Client: Which surface of the target does this binder cover? The target is a lipocalin/cytosolic fatty-acid binding domain-containing protein from the tapeworm family Diphyllobothriidae, and the binder is a nanobody. Both chains are numbered sequentially from their first residue.
Target sequence: MDKFIGTWKLENNENFVDYLNRLGAPALVSKFVNRQPVKVYIRQEGDEYIIESVTAAIKITTNFKLDETFEEPIMGESTAKNKSLIRLENGVLHYRQRGKKPREKKEQESNSTWSVDGDRLNVVS
Starting nanobody: EVQLVESGGGVVQPGGSLRLSCVASRITYGIQSMAWYRQTPGNQRDWLATILFDGSTLYADSVKGRFTVSRDNAKNTVYLQMNSLRPEDTALYYCRDFLTVYWGQGTLVTVSS

Computed backbone of the complex, before any changes:
Amino acid sequence: MDKFIGTWKLENNENFVDYLNRLGAPALVSKFVNRQPVKVYIRQEGDEYIIESVTAAIKITTNFKLDETFEEPIMGESTAKNKSLIRLENGVLHYRQRGKKPREKKEQESNSTWSVDGDRLNVVS
Amino acid sequence: EVQLVESGGGVVQPGGSLRLSCVASRITYGIQSMAWYRQTPGNQRDWLATILFDGSTLYADSVKGRFTVSRDNAKNTVYLQMNSLRPEDTALYYCRDFLTVYWGQGTLVTVSS
């Protein structure tokens, strides 16, 4: 985890732009937001880790312990929550989110990998 | 459940002004970006204005210079100040944040002589 601690700028976050478009944001708004950097702040407080993702449009804070499931809100839903898990394996974070939206029949799973390459933080879905 | 409740609509003469309010309840993610839309019968909802999380504002060309979006974070409220109203501004007005896919009832604005 030590190499992940710090402040990061993400310049290529296609998933966030796609997310805004799926929410029905006008093209003008999506373009404006896409031109702004995405900042990610990762810190440790005791035995917990905190990831803050900050954009012009949204701030999301994730508090977790490695290898322990935790609940977090599903984006676009008010009451439904993901059951999520973050694991560190060979210097790579594996971020699994599982949840069921009220209108869907099946649980959905999203996976992403977070890696550090020099002074860059890579997030791949 | 996040709920957005629109208010402040009414009947006003051309050239008049109204201020609409959008109150958010049960915020799960903290304060986020919000947008105003309007709809006339038989038409799609039109985007009007957005206030972003960082305070930046964006406007559709049709309302730029006449409408102003603002926010009071202490009250979880977003406002739409509408000036120089025209009969074509008659519509049902909605607010929506970026984190919900649901629409409320809206607030009706009628601009009539």

Consultant: It covers a largely greasy patch built from two neighboring parts of the target. One is helical, with Leu20, Leu23, Leu28, Val29, Phe32 and Val33. The other is the stretch from Ala56 to Lys59, which offers small side chains and exposed backbone. At the rim, a loop around Gly76 and Glu77 adds polar character. The nanobody lays all three of its variable loops here, helped by framework residue Trp47. Every structure we discuss is a model, and whether a change helps, hurts or does nothing to binding is likewise a computed judgment, not a measurement.

Client: Round 1 makes two substitutions in the second loop: threonine 50 to tyrosine and leucine 58 to alanine. Thr50 packs against the target's Val29, and Leu58 against its Val29 and Phe32. Tell me what the pair is predicted to do to affinity for the target.

Consultant: Lowers it, by the prediction, so the starting nanobody remains the working design. Tyr50 now lies against the target's Phe32, while Ala58 holds no lasting contact. The whole binder shifts, and Trp47 loses the target's Pro26, Leu28 and Val29. Alanine is probably too small to replace leucine here, but the two changes can't be separated.

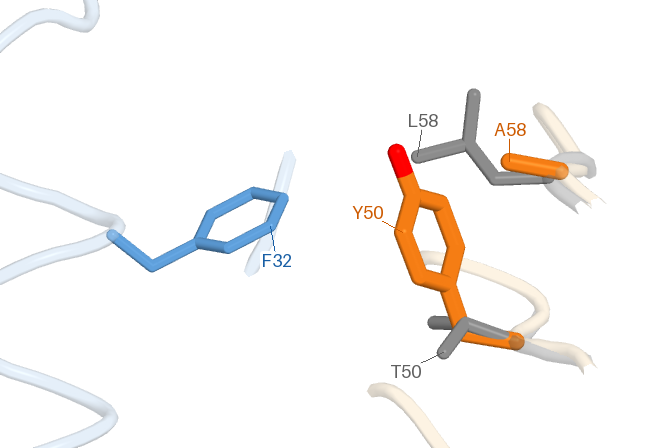
Leucine 58 to alanine and threonine 50 to tyrosine near the target's Phe32, with the old binder laid onto the new pose; old side chains are gray, new ones orange and target residues blue. These views use one predicted model apiece and draw its polar contacts as dashes; the description keeps to bonds found in a majority of the models.

Client: Round 2 changes position 58 alone, leucine to phenylalanine. Leu58 sits against the target's Val29 and Phe32. Would this variant be a stronger or a weaker predicted candidate for binding the target?

Consultant: Stronger, it seems, by a plain predicted margin. Phe58 is carried forward into the working design. It keeps the target's Val29 and Phe32 and adds Leu28, while Trp47 gives up Leu28 and Val29. The likely reason is that a larger, aromatic side chain covers more of this greasy surface.

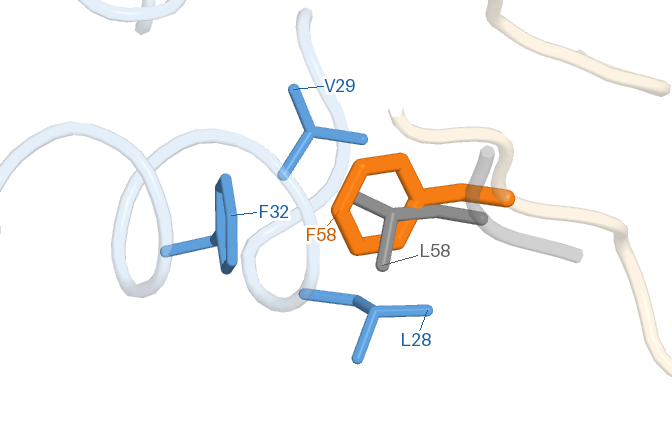
Leucine 58 to phenylalanine beside the target's Leu28, Val29 and Phe32.

Client: Round 3 works on that Phe58 design, with tyrosine 29 to glutamine in the first loop and leucine 52 to glycine in the second. Tyr29 packs on the target's Ile60 and Pro73; Leu52 packs on its Phe32, Ala56 and Ala57. Predict the direction in which the pair shifts affinity.

Consultant: Downward; affinity likely drops, and by a lot. The working design stands. The model finds no placement it can trust, so there are no new contacts to read. Glycine has no side chain to lay against the target's Phe32, which may matter, but this round doesn't divide the blame.

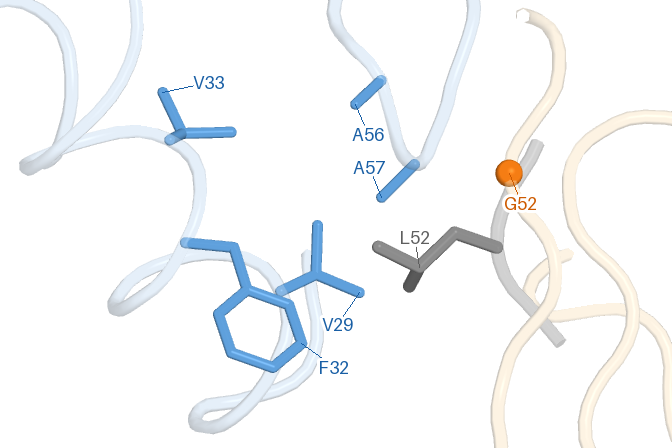
Leucine 52 to glycine, with the target's Val29, Phe32, Val33, Ala56 and Ala57.

Client: Round 4 takes aspartate 54 to valine and phenylalanine 58 to tyrosine. Asp54 packs on the target's Ala56 and pairs with it backbone to backbone; Phe58 covers the target's Leu28, Val29 and Phe32. Do these substitutions bring about stronger predicted binding than that of the working design?

Consultant: No, predicted binding weakens severely, and the working design is kept. Again the variant has no dependable pose. Tyrosine brings a polar hydroxyl to a greasy area, which may be unwelcome, but the loss of Asp54 could equally be responsible.

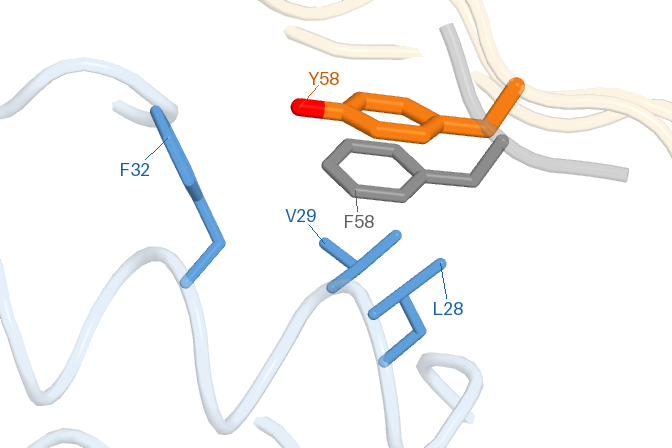
Phenylalanine 58 to tyrosine beside the target's Leu28, Val29 and Phe32.

Client: Round 5 pairs glutamine 32 to tryptophan with arginine 96 to methionine, in the first and third loops. Gln32 packs on the target's Ile58, and its side chain hydrogen-bonds to the backbone of Lys59. Arg96's side chain does the same to the backbone of Leu23. Might this variant be expected to bind the target more poorly?

Consultant: Yes, much poorer binding is expected, so nothing is carried forward. Trp32 only grazes the target's Ala57, and Met96 packs on Leu23. The backbone of Leu99 gains a hydrogen bond to the target's Tyr19, but Val2, Thr28 and Tyr29 lose contacts nearby. The likely cost is that both side-chain hydrogen bonds are gone; which one matters more is open.

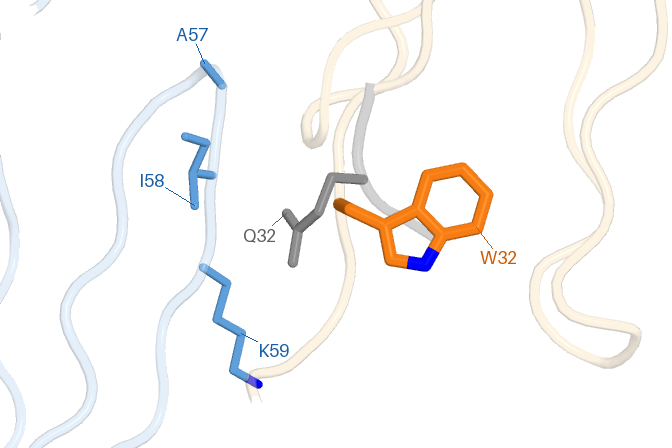
Glutamine 32 to tryptophan near the target's Ala57, Ile58 and Lys59.

Client: Round 6 is a single substitution, leucine 52 to isoleucine. Leu52 touches the target's Phe32, Ala56 and Ala57. Tell me what it is predicted to do to affinity for the target.

Consultant: Leaves it about unchanged, by the prediction, and the working design keeps its leucine. Ile52 still packs on the target's Phe32 and Ala56 but loses Ala57. In the third loop, Leu99 gains Ile58 and loses Met75 and its backbone pairing with Glu77, while Phe98 loses a backbone hydrogen bond to Tyr19. Isoleucine is as greasy as leucine and similar in size, which probably explains the tolerance.

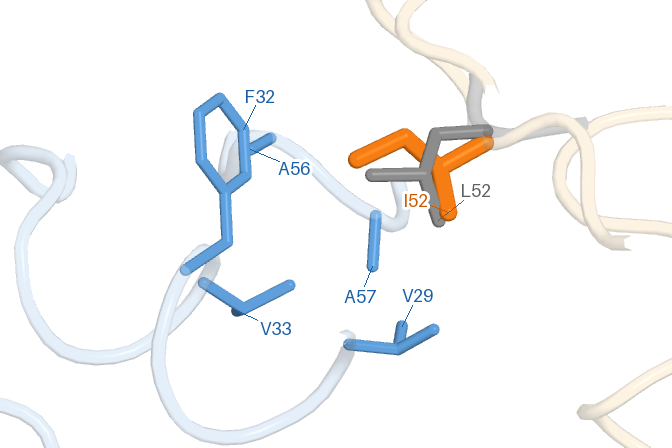
Leucine 52 to isoleucine, with the target's Val29, Phe32, Val33, Ala56 and Ala57.

Client: Round 7 combines serine 56 to lysine with phenylalanine 98 to tryptophan. Ser56 packs on the target's Phe32. Phe98 packs on the target's Leu20, Val29 and Ala57, and its backbone hydrogen-bonds to Tyr19. Would this be a stronger or a weaker predicted candidate?

Consultant: Weaker, it seems from the prediction, and the working design is unchanged. Lys56 still lies on the target's Phe32. Trp98 keeps the backbone hydrogen bond, Leu20 and Val29, and trades Ala57 for Ala25. Thr28 also loses the target's Pro73. These contacts don't explain the loss well; a charge beside greasy Phe32 or the bulk of tryptophan could each contribute.

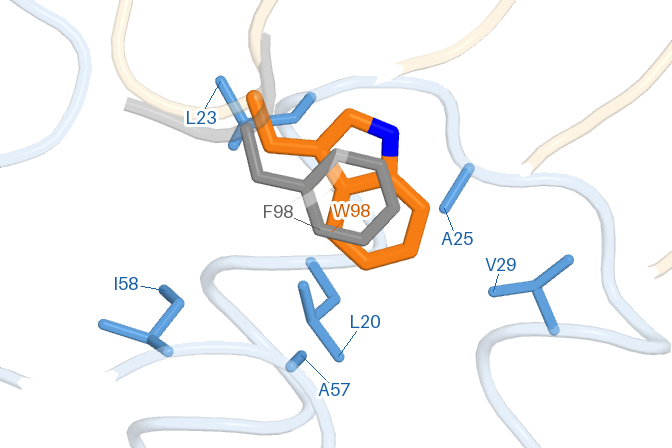
Phenylalanine 98 to tryptophan among the target's Leu20, Leu23, Ala25, Val29, Ala57 and Ile58.

Client: Round 8 changes serine 33 to asparagine and phenylalanine 58 to tyrosine. Ser33 packs on the target's Ala57, and its side chain hydrogen-bonds to that residue's backbone. Phe58 still covers the target's Leu28, Val29 and Phe32. Predict the direction in which the pair shifts affinity.

Consultant: Downward; affinity likely drops far, and the working design remains. No credible pose emerges. Asparagine can also hydrogen-bond, so its larger size is a plausible problem. Tyr58 is present too, so the damage can't be assigned.

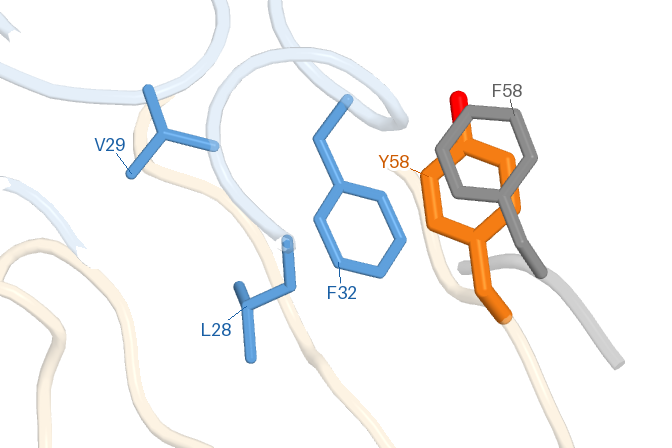
Phenylalanine 58 to tyrosine beside the target's Leu28, Val29 and Phe32.

Client: Round 9 tests serine 56 to leucine by itself. Ser56 rests against the target's Phe32. Does it bring about stronger predicted binding than that of the working design?

Consultant: No, predicted binding weakens, and serine stays. Leu56 does pack on the target's Phe32, but the neighbors pay. Phe53 and Asp54 both lose their backbone pairing with Ala56, though Phe53 gains packing on the target's Val54, Thr55 and Ala56. The larger side chain probably disturbs how this loop sits.

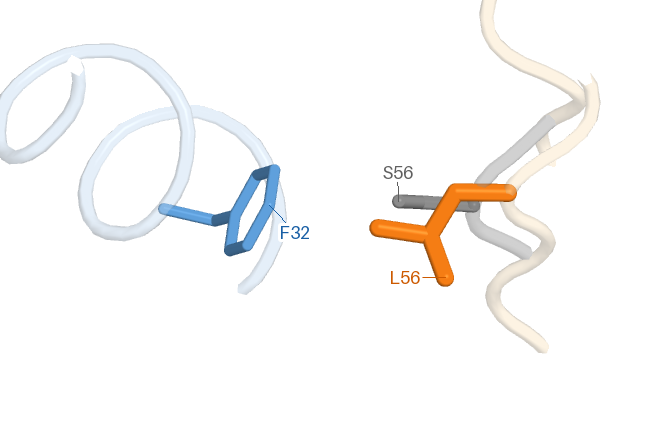
Serine 56 to leucine facing the target's Phe32.

Client: Round 10 has phenylalanine 58 to histidine and arginine 96 to phenylalanine. Phe58 packs on the target's Leu28, Val29 and Phe32; Arg96's side chain hydrogen-bonds to the backbone of Leu23. Might this variant be expected to bind the target more poorly?

Consultant: Yes, far poorer binding is expected, so the working design holds. His58 keeps only the target's Phe32, while Phe96 packs on Ala25, Pro26 and Val29. The binder moves: Thr50 swaps the target's Val29 for Phe32, Trp47 loses Pro26 and Ser56 loses Phe32. Histidine is smaller and more polar than phenylalanine, a likely handicap here, but the lost arginine may weigh as much.

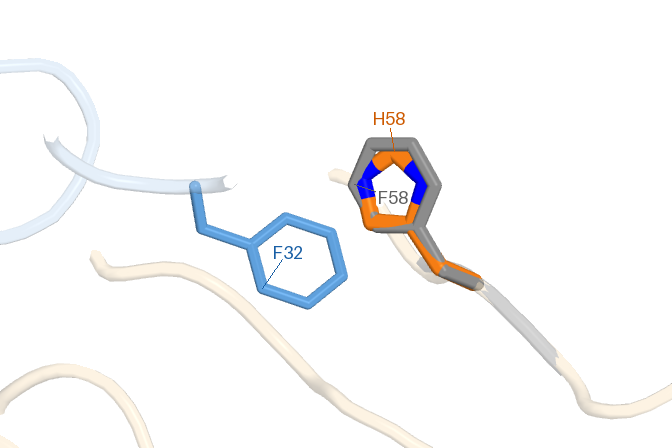
Phenylalanine 58 to histidine near the target's Phe32, with the old binder laid onto the new pose.

Client: Round 11 joins phenylalanine 53 to glycine with valine 101 to threonine. Phe53 pairs backbone to backbone with the target's Ala56 and packs on Ala57, Ile58 and Lys59. Val101 packs on the target's Leu23 and pairs through its backbone with Gly76. Tell me what the two are predicted to do to affinity.

Consultant: Lower it greatly, by the prediction; neither is kept. The model can't place this variant with any assurance. Glycine removes the whole aromatic side chain, a plausible cause, though this round alone can't clear threonine 101.

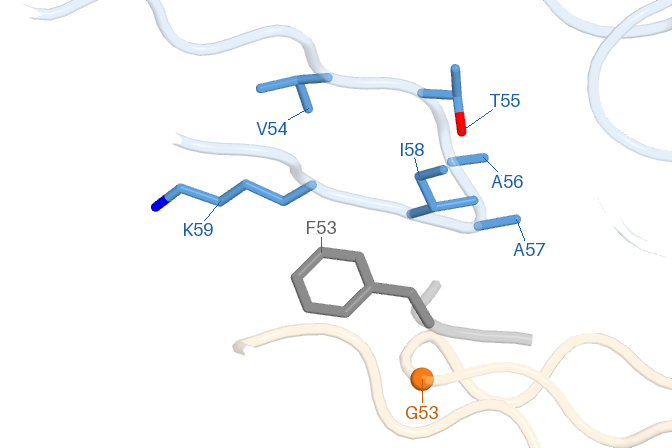
Phenylalanine 53 to glycine along the target's Val54, Thr55, Ala56, Ala57, Ile58 and Lys59.

Client: Round 12 substitutes serine 33 alone, to glutamine. Ser33 packs on the target's Ala57 and hydrogen-bonds to its backbone through the side chain. Would this be a stronger or a weaker predicted candidate?

Consultant: Weaker, it seems, and the predicted loss is large, so the working design keeps its serine. There is no trustworthy pose to inspect. Glutamine is polar as well, so the likelier trouble is its length, where a small residue fits. No second substitution shares the blame this time.

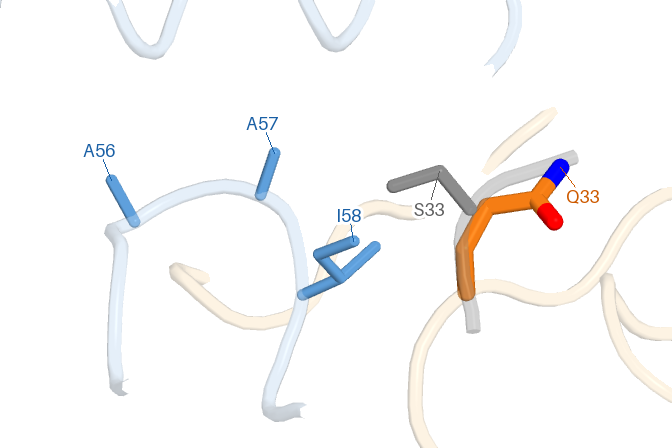
Serine 33 to glutamine near the target's Ala56, Ala57 and Ile58.

Client: Round 13 takes valine 101 to threonine on its own. Val101 packs on the target's Leu23 and pairs by backbone with Gly76. Predict the direction in which it shifts affinity.

Consultant: Neither direction; affinity is likely about unchanged, and valine stays in the working design. Thr101 touches the target's Leu23 and Gly76 only lightly, while Leu99 gains Ile58. The two side chains are close in size, which may be why the swap is tolerated. It also suggests that glycine 53 did most of the harm in round 11.

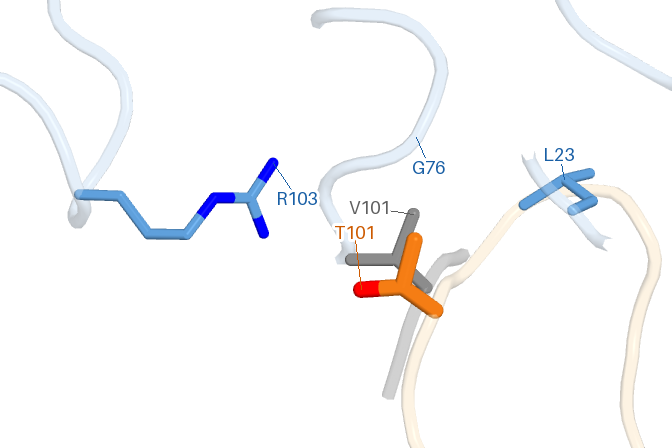
Valine 101 to threonine near the target's Leu23, Gly76 and Arg103.

Client: Round 14 combines phenylalanine 58 to tyrosine with threonine 100 to tyrosine. Phe58 covers the target's Leu28, Val29 and Phe32. Thr100 has only light contact with the target's Tyr19, Leu23, Gly76, Glu77 and Ser78. Does the pair bring about stronger predicted binding than that of the working design?

Consultant: No, predicted binding weakens, and the working design is retained. Tyr58 holds only the target's Phe32, and Tyr100 packs on Glu77. The binder shifts, Trp47 loses the target's Pro26 and Val2 loses Ser78, though Phe98 gains Leu28 and Phe32. Tyrosine's hydroxyl may suit the greasy surface at 58 poorly, but Tyr100 could also drive the shift.

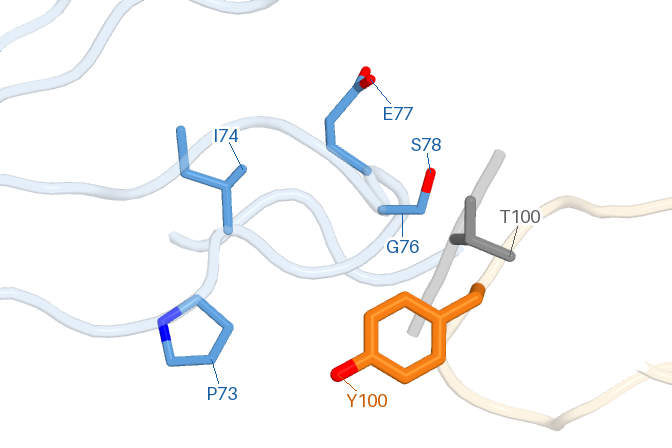
Threonine 100 to tyrosine near the target's Pro73, Ile74, Gly76, Glu77 and Ser78.

Client: Round 15 changes aspartate 54 to arginine and tyrosine 102 to phenylalanine. Asp54 packs on the target's Ala56 and pairs with its backbone; Tyr102's side chain hydrogen-bonds to Glu77. Might this variant be expected to bind the target more poorly?

Consultant: Yes, poorer binding is expected, and neither change is adopted. Arg54 merely brushes the target's Val54, and Phe102 packs on Glu77 and Ser78. Phe53 loses its backbone pairing with Ala56, and Leu99 its pairing with Glu77. Phenylalanine has no hydroxyl for the hydrogen bond to Glu77, a likely part of the cost; the share due to Arg54 is unknown.

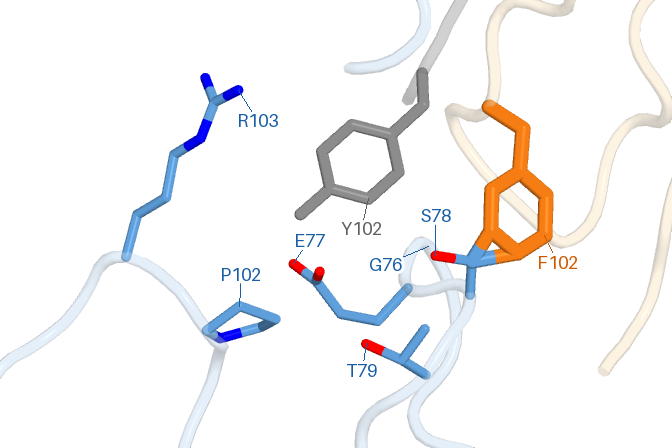
Tyrosine 102 to phenylalanine near the target's Gly76, Glu77, Ser78, Thr79, Pro102 and Arg103.

Client: Round 16 is tyrosine 29 to histidine alone. Tyr29 packs on the target's Ile60 and Pro73. Tell me what it is predicted to do to affinity.

Consultant: Leaves it about unchanged, by the prediction, and the working design keeps tyrosine. His29 has no stable contact with the target, and Thr28 loses Pro73, while Leu99 gains Ile58. Tyr29's contacts at this edge therefore seem to be worth little. That makes glycine 52 the more likely culprit in round 3, although glutamine 29 itself is never isolated.

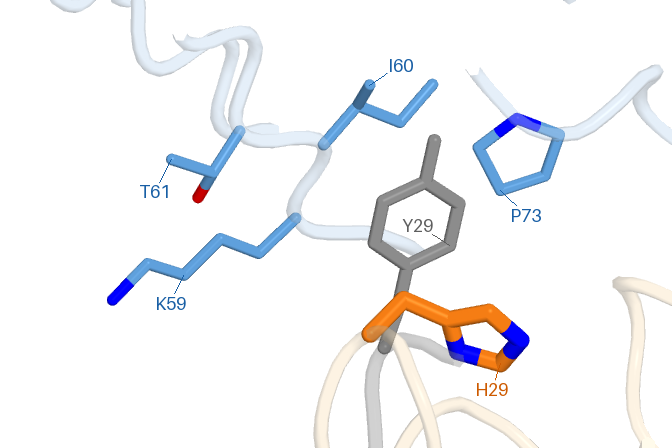
Tyrosine 29 to histidine near the target's Lys59, Ile60, Thr61 and Pro73.

Client: Round 17 pairs glycine 30 to asparagine with phenylalanine 98 to isoleucine. Gly30 has no steady contact with the target. Phe98 packs on the target's Leu20, Val29 and Ala57, with a backbone hydrogen bond to Tyr19. Would this be a stronger or a weaker predicted candidate?

Consultant: Stronger, it seems, and by a large predicted margin. Asn30 and Ile98 both join Phe58 in the working design. Asn30 still makes no steady contact, and Ile98 keeps only the target's Leu20. Leu99, however, gains packing on Phe16 and a backbone hydrogen bond to Tyr19. Perhaps the smaller isoleucine lets Leu99 settle closer, but the contacts don't account for so large a gain. Tyr29 and Thr28 lose theirs, and Glu1 comes near the target's Glu77, another acidic residue. Neither substitution can claim the credit alone.

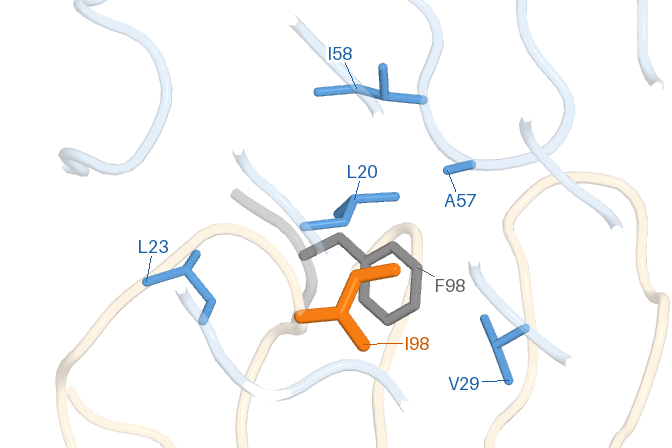
Phenylalanine 98 to isoleucine among the target's Leu20, Leu23, Val29, Ala57 and Ile58.

Client: Round 18 builds on that new working design, with serine 33 to valine and tyrosine 102 to histidine. Ser33's side chain hydrogen-bonds to the backbone of the target's Ala57. Tyr102 hydrogen-bonds to Glu77 and packs on Glu77 and Arg103. Predict the direction in which the pair shifts affinity.

Consultant: Downward; affinity likely drops steeply, so the design from round 17 stands. The model offers no pose worth interpreting. Valine cannot make serine's side-chain hydrogen bond, a probable contributor, but histidine 102 may add to the damage.

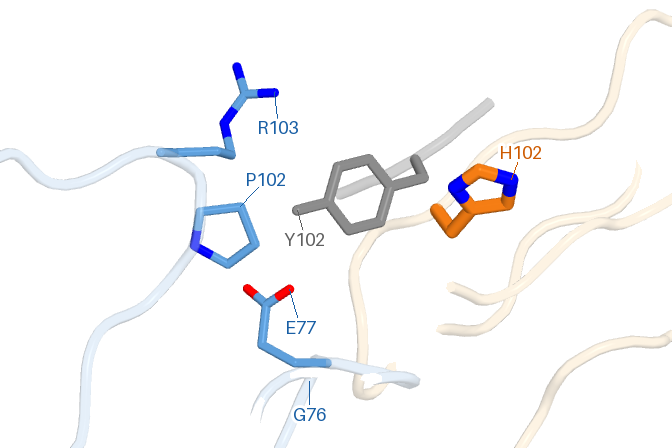
Tyrosine 102 to histidine near the target's Gly76, Glu77, Pro102 and Arg103, with the variant laid onto the earlier design's pose.

Client: Round 19 takes phenylalanine 53 to isoleucine and phenylalanine 58 back to leucine. Phe53 pairs by backbone with the target's Ala56 and packs on Ala57, Ile58 and Lys59; Phe58 covers Leu28, Val29 and Phe32. Do they bring about stronger predicted binding than that of the working design?

Consultant: No, predicted binding weakens drastically, and both phenylalanines stay. Oddly, Ile53 and Leu58 keep their predecessors' contacts, and Ile53 even adds the target's Ala56. The losses lie elsewhere: Asp54 drops its backbone pairing with Ala56, and Leu99 loses Phe16 and its hydrogen bond to Tyr19. Losing two aromatic rings may matter, but the contacts don't explain the size of the fall.

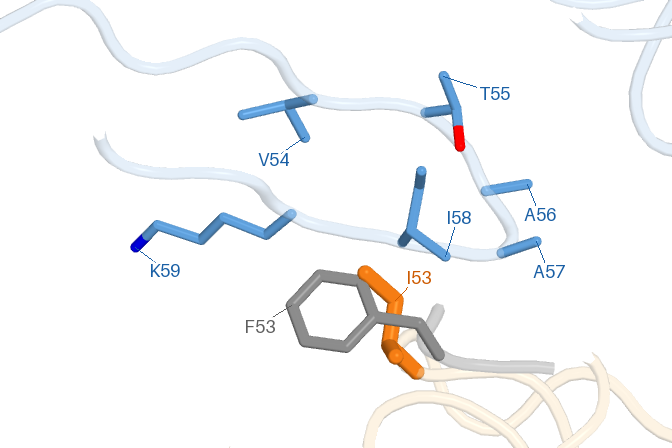
Phenylalanine 53 to isoleucine along the target's Val54, Thr55, Ala56, Ala57, Ile58 and Lys59.

Client: Which design is the overall best, then?

Consultant: The one from round 17, predicted to bind far better than the starting nanobody. It differs by asparagine 30, phenylalanine 58 and isoleucine 98.
Best design: EVQLVESGGGVVQPGGSLRLSCVASRITYNIQSMAWYRQTPGNQRDWLATILFDGSTFYADSVKGRFTVSRDNAKNTVYLQMNSLRPEDTALYYCRDILTVYWGQGTLVTVSS

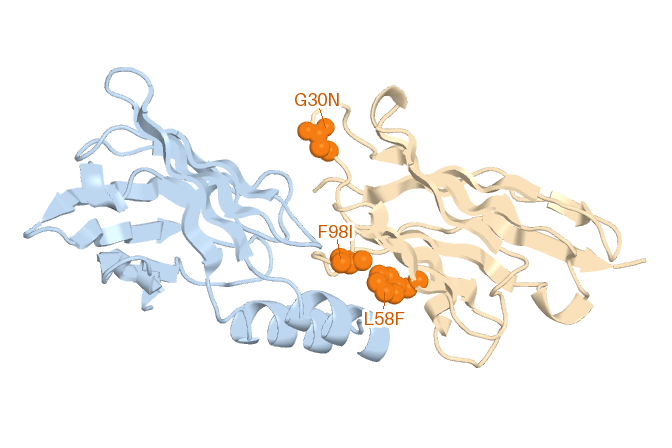
The whole complex, with the target in pale blue, the binder in pale orange, and the side chains that differ from the start, at positions 30, 58 and 98, as orange spheres.

Client: So what does this target want from a binder?

Consultant: The predictions favor a broad greasy face with a few well-placed polar contacts. Against the target's Leu28, Val29 and Phe32, position 58 favors phenylalanine: it beats leucine in a direct comparison, while alanine, histidine and tyrosine appear only in losing pairs. Position 52 wants a branched greasy side chain, leucine or isoleucine, and glycine looks risky. Position 53 seems to need its phenylalanine along Ala57 to Lys59, with some doubt, since its replacements were always tested in company.

Position 33 should stay small and able to hydrogen-bond to the backbone of Ala57. Glutamine fails there alone, and asparagine and valine fail in pairs. Position 56, facing Phe32, favors small serine over leucine; lysine is less certain. Keeping Asp54 looks prudent, as does keeping the side-chain hydrogen bonds of Gln32 to Lys59, Arg96 to Leu23 and Tyr102 to Glu77, though none of these was tested alone.

In the third loop, isoleucine 98 with asparagine 30 is favored as a pair, with Leu99 reaching Phe16 and Tyr19. Positions 29 and 101 tolerate the single changes tried, histidine and threonine, so they look like freer places to vary. What to avoid, on these predictions, is extra bulk at 33 or 56, and lost greasy cover at 52 or 58.